# Mutating a minibinder against ribosomal protein bL9

The binder covers a surface of strands and loops on the large ribosomal subunit protein bL9 from Rubrobacteraceae, where nonpolar side chains lie among threonines and charged residues.

Target: MQVILTQDVDKIGQRGDIVDVSRGYVRNFLVPRNLAEVATPGKMEEARREMAESEERDRRLAERAEEIAATLNKSVITIEARTGEDERLFGSVTAANVADAVEKARGVRIDRRRVRMDEPIKSLGTHQVPIQVHGDVEASVKVIVVPKL

Starting binder: QEFDEMFREMRIALRRIPGEEERRKFAKFIRFFRRSDDREVRQQLFSVFMRRYRRLEREERRRRQ

Computed backbone of the complex, before any changes:
Amino acid sequence: MQVILTQDVDKIGQRGDIVDVSRGYVRNFLVPRNLAEVATPGKMEEARREMAESEERDRRLAERAEEIAATLNKSVITIEARTGEDERLFGSVTAANVADAVEKARGVRIDRRRVRMDEPIKSLGTHQVPIQVHGDVEASVKVIVVPKL
Amino acid sequence: QEFDEMFREMRIALRRIPGEEERRKFAKFIRFFRRSDDREVRQQLFSVFMRRYRRLEREERRRRQ
Repeated sequence: MQVILTQDVDKIGQRGDIVDVSRGYVRNFLVPRNLAEVATPGKMEEARREMAESEERDRRLAERAEEIAATLNKSVITIEARTGEDERLFGSVTAANVADAVEKARGVRIDRRRVRMDEPIKSLGTHQVPIQVHGDVEASVKVIVVPKL
Repeated sequence: QEFDEMFREMRIALRRIPGEEERRKFAKFIRFFRRSDDREVRQQLFSVFMRRYRRLEREERRRRQ
């Protein structure tokens, strides 16, 4: 008996999957718990369409993330900061500052939490800053901290 | 060389900056530029310097009008 899962079911499948299971399992477990519905030809076609659309969205997001990572990997982002005579910053450059600078320079909006800095930048010069773009797609942007004019 | 030309232009601009405090800021920037050995970094530093200098120059011109 074919059914469409309406929720993830351990060892059976994920939400949206079409699975072939016994009538007893459907009647006594899946339907009473609202975990599946009977797969009519129309429902099966709709489920396949929805699955294909979801897969296409995921593919587009991954492609977009790769494009963004490629752009960031070759980018040089300049941040101006106040320093004393010893090239130490009076303050620091935070993940939020880097995210804002990336958006301003490249039009790419990055959540500050995706900017992977162990500690704020406190000195002038070149710093490589890792960014988690999306999922497992990562980039490293070159950030140059220069004296404020 | 490309570096020598950028450095020369920055030094010429520095002489035209009227205030001592402003000259000190731009001079510090030039010292940082000299220590950079990455071509891409030097291009970015030069761009920032010249943009700020031209802004200052426009502000000076506006005061005279």

Initially, binder helix 2 lays F26, F29 and F32 across target L124, G125, V146, P147 and L149, while helix 3 sets V41 and L45 against target I144 and V146. Salt bridges reach target E80, E87 and K142.

All structures and effects on binding here are computed, and none has been tested experimentally. Each design is built on and compared with the reference, the best design so far. Residues belong to the binder unless marked as the target's.

1. What does F26M+K28R+F29D+Q44K do to the starting binder? Prediction: It underperforms severely in silico. No reliable pose emerges, so its contacts are unknown. F29D puts a charge where phenylalanine rests on target V146, P147 and L149, a plausible cost that cannot be separated from the other mutations.

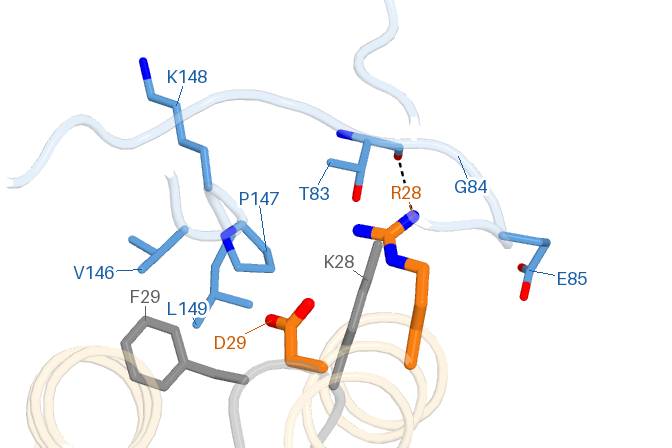
K28R+F29D near target T83–E85 and V146–L149, with old side chains gray, new ones orange and target residues blue. Dashes in these pictures mark polar contacts in a single prediction; the text goes by what most predictions agree on, which may be fewer bonds.

2. How does F26S+K28R fare? Prediction: Computed affinity decreases. Serine only grazes target L149, which phenylalanine packs against, and arginine loses lysine's hydrogen bonds to target T83. Either loss could matter, as could that of the R52 salt bridge to target E80.

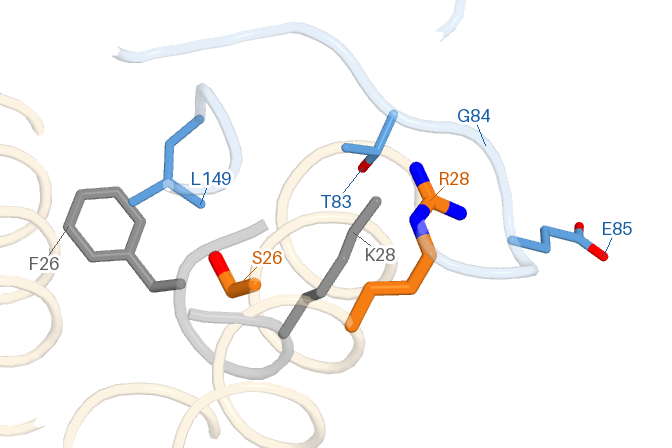
F26S+K28R beside target T83, G84, E85 and L149.

3. What follows from R35Y+V48R? Prediction: The design is expected to bind more weakly. Its placement is uncertain, but tyrosine cannot reproduce the R35 salt bridge to target E87, and arginine may fit poorly where valine lies near target T78 and E80.

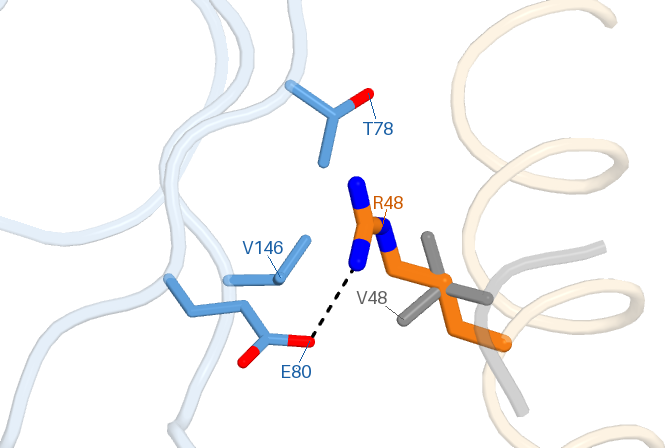
V48R near target T78, E80 and V146.

4. How does F29V+R55E compare? Prediction: It outperforms the start in silico and becomes the reference. Valine keeps nonpolar contact with target P147 and L149 while giving up target V146, and D38 gains a hydrogen bond to target T126. Position 55 has no lasting contact either way. The smaller valine may let helix 2 settle better, though neither mutation is tested alone.

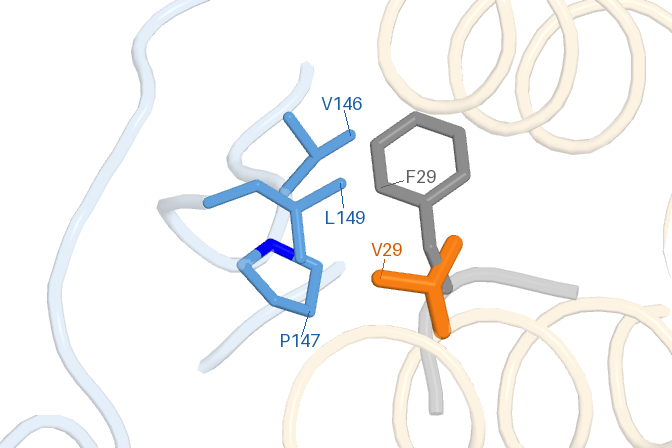
F29V beside target V146, P147 and L149.

5. What is the effect of K28L+S47R? Prediction: The pair diminishes modeled binding. Leucine trades hydrogen bonds with target T83 and G84 for packing on target P147, while position 47 stays off the interface. The E40 salt bridge to target K142 also disappears. These changes do not establish which mutation is responsible.

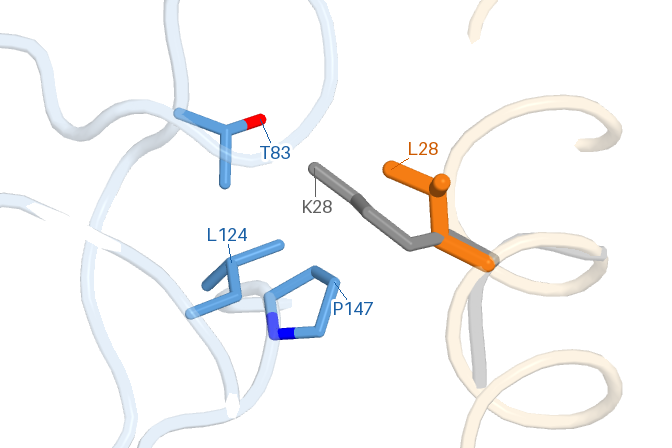
K28L near target T83, L124 and P147, with the old binder overlaid on the new pose.

6. What happens with E22R+F49M? Prediction: Estimated affinity decreases. Position 22 remains without a stable partner, and both side chains at 49 merely brush target L149. Local contacts do not explain the result, although polar links to target T83, E85 and T126 are lost elsewhere.

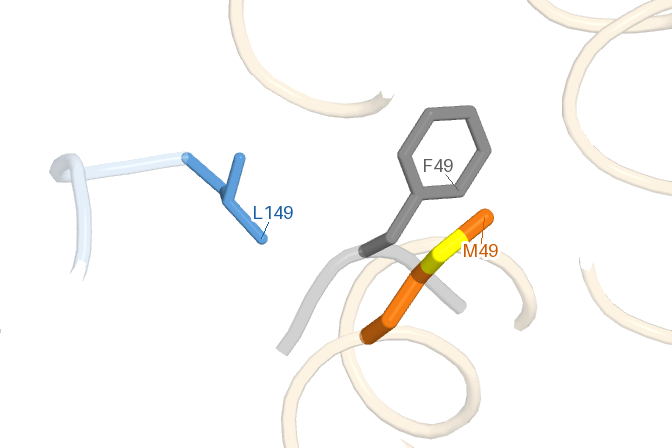
F49M beside target L149.

7. Where does K28F+F32L+D38N+V48N stand? Prediction: It falls far below the reference in silico. F28 takes over the packing of F32 on target E87, L124 and P147, leaving L32 scarcely engaged. N48 hydrogen-bonds to target E80, but N38 loses aspartate's links to target T126 and K142. Releasing that binder loop may contribute.

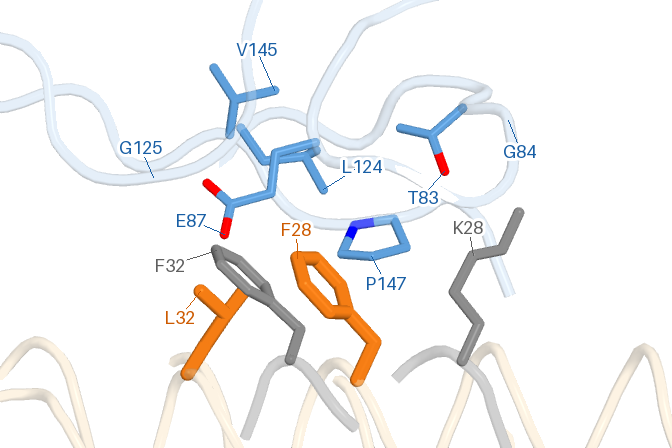
K28F+F32L among target T83, E87, L124, G125 and P147.

8. How does D38K+R51G affect binding? Prediction: Modeled binding weakens. Lysine replaces an acid paired with target K142, and glycine removes the side chain paired with target E80. With other contacts preserved, the lost salt bridges are a likely cause; glycine may also loosen helix 3.

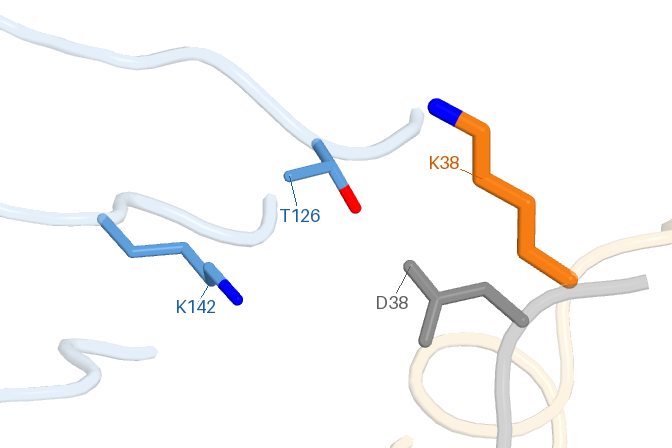
D38K near target T126 and K142.

9. What comes of E40K+R51M? Prediction: Computed affinity drops sharply. K40 reaches target V76 and the backbone of target K74 but forfeits glutamate's salt bridge to target K142. Methionine cannot replace arginine's charge opposite target E80. The new contacts apparently fail to compensate.

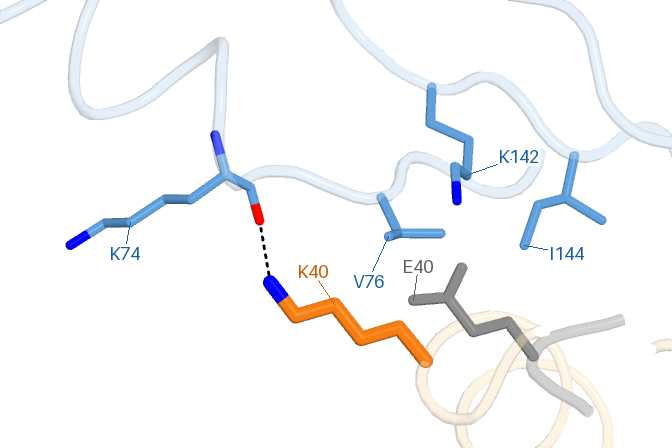
E40K among target K74, V76, K142 and I144.

10. How does V48P+R52W perform? Prediction: It is expected to bind much more weakly. No dependable complex is modeled. Proline probably distorts helix 3, and bulky tryptophan may not reproduce arginine's packing and backbone hydrogen bond at target L149.

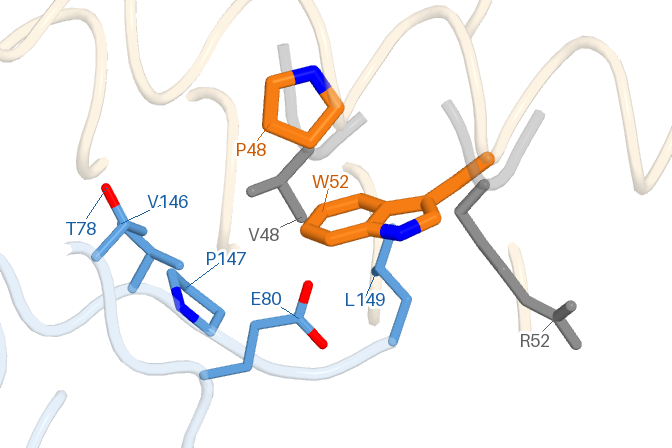
V48P+R52W near target T78, E80, V146, P147 and L149.

11. What does Q44L+L45R change? Prediction: It greatly diminishes computed binding. The pose is unresolved, but leucine cannot make glutamine's hydrogen bond to target T78. Arginine also brings charge to a position resting on nonpolar target V146, where shedding water would probably be costly.

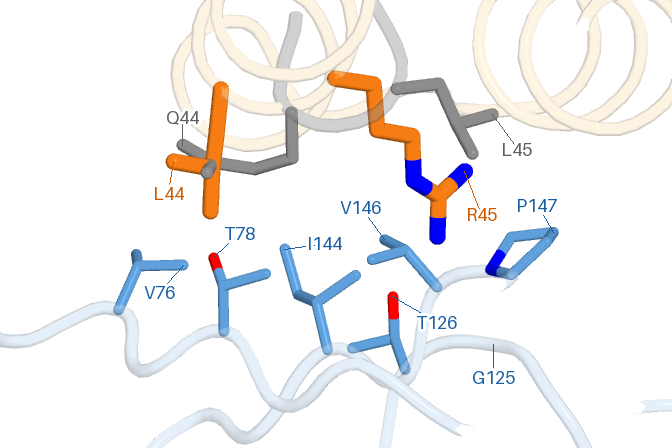
Q44L+L45R near target V76, T78, I144 and V146.

12. What results from K28L+F32L? Prediction: Modeled affinity increases, making this the reference. The binder shifts: L28 exchanges lysine's hydrogen bonds for packing on target L124 and P147, while L32 sits on target L124 and G125. R31 switches its salt bridge from target E85 to target E87. Both mutations appear in earlier underperforming designs, suggesting that their value depends on the accompanying residues.

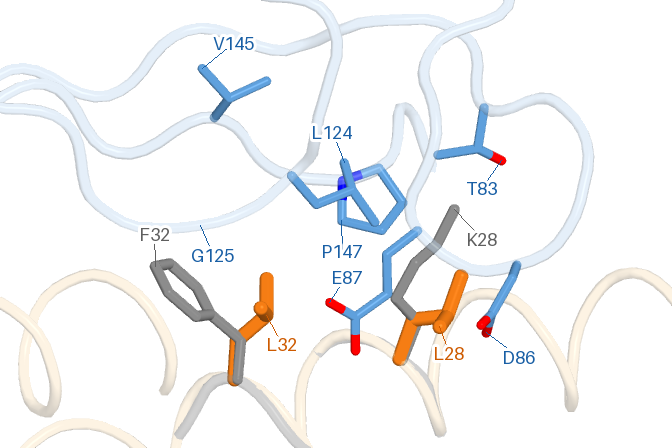
K28L+F32L near target E87, L124, G125 and P147, with the old binder overlaid on the new pose.

13. How does L32K+V41R compare? Prediction: It underperforms heavily in silico. The binder cannot be placed reliably. In the reference, L32 covers target L124 and G125, and V41 covers target V76 and I144; these nonpolar patches probably accommodate charges poorly.

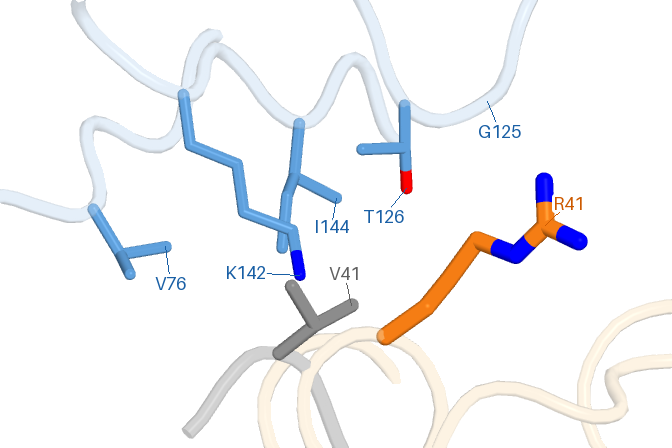
V41R near target V76, T126, K142 and I144.

14. What happens with R35K+D38W? Prediction: Estimated affinity decreases steeply. Lysine preserves the salt bridge to target E87, whereas tryptophan lies against target K142 without complementing its charge. Q44 also loses its hydrogen bond to the backbone of target V76. D38W seems the likelier cause, though it is not isolated.

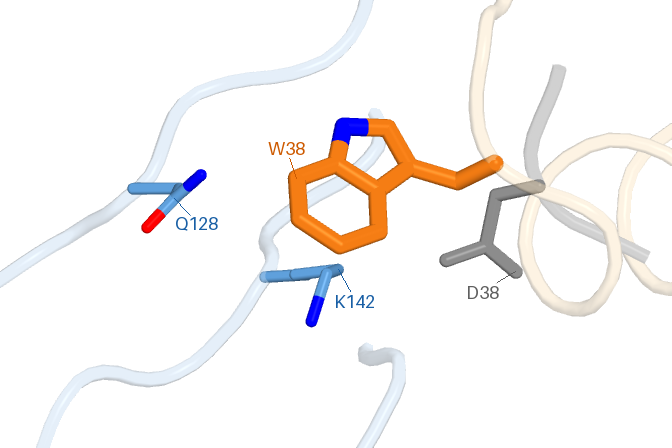
D38W beside target Q128 and K142.

15. How does E22N+L28M+L45F+R52M fare? Prediction: It is expected to bind more tightly and becomes the reference. F45 extends leucine's contact with target I144 to target G125 and V146. M28 keeps leucine's partners and adds target E87, while M52 retains packing on target L149 without arginine's hydrogen bond. N22 remains peripheral, and K25 newly engages target P147–L149. Broader packing plausibly helps, but the credit belongs to the set.

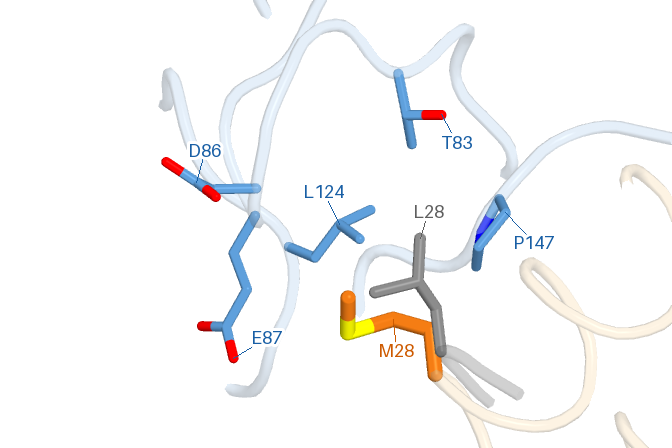
L28M among target T83, D86, E87, L124 and P147.

16. What is the effect of R35N+E40Q+F45Y+R51N? Prediction: Computed affinity is essentially unchanged, so the reference stays. The asparagines give up salt bridges to target E87 and E80. Meanwhile, Y45 keeps packing on target I144 and V146 and hydrogen-bonds to target T126, and Q40 bonds to the backbone of target K74. Gains and losses may cancel.

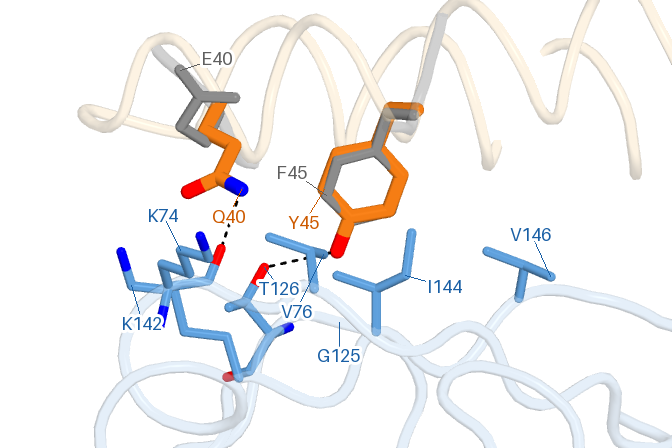
E40Q+F45Y near target K74, V76, T126, I144 and V146.

17. What follows from D38W+V48Y? Prediction: The pair diminishes modeled binding. Tyrosine adds hydrogen bonds to target E80 and P147, while tryptophan replaces the salt bridge to target K142 with packing. The binder moves, drawing M28 off target L124 and bringing E21 near the similarly charged target E85. These costs may outweigh the added contacts.

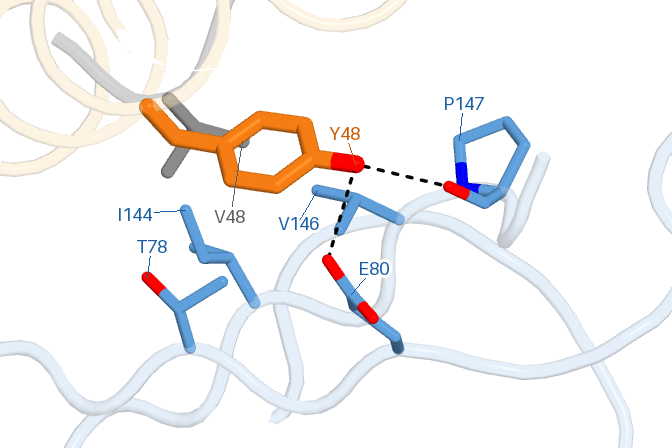
V48Y among target T78, E80, I144, V146 and P147.

Design 15 is the best overall, with a confidently modeled interface and predicted binding far stronger than at the start. It carries E22N+K28M+F29V+F32L+L45F+R52M+R55E.

Final binder: QEFDEMFREMRIALRRIPGEENRRKFAMVIRLFRRSDDREVRQQFFSVFMRMYRELEREERRRRQ

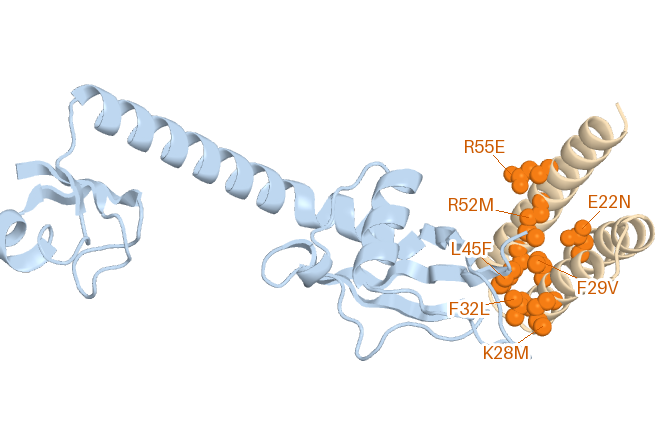
The final complex, with the target pale blue, the binder pale orange and side chains that differ from the start as orange spheres.

The predictions favor a nonpolar face spanning helices 2 and 3. On helix 2, M28, V29 and L32 together suit the patch around target L124, G125 and P147, while K25 and F26 meet target L149. On helix 3, an aromatic ring at 45 covers target I144 and V146, flanked by compact valines at 41 and 48, with M52 on target L149. Q44 supplies hydrogen bonds to target V76 and T78.

Around this face, the models favor complementary charges: aspartate at 38 for target K142, basic residues at 31 and 35 for target E87, and arginine at 51 for target E80. Every design replacing D38 underperforms in silico, whereas the bridges from 35 and 51 appear replaceable when hydrogen bonds form elsewhere. The predictions discourage charges at 29, 32, 41 and 45, and proline or bulky residues at 48. Because every design combines mutations, these preferences for individual positions remain inferences.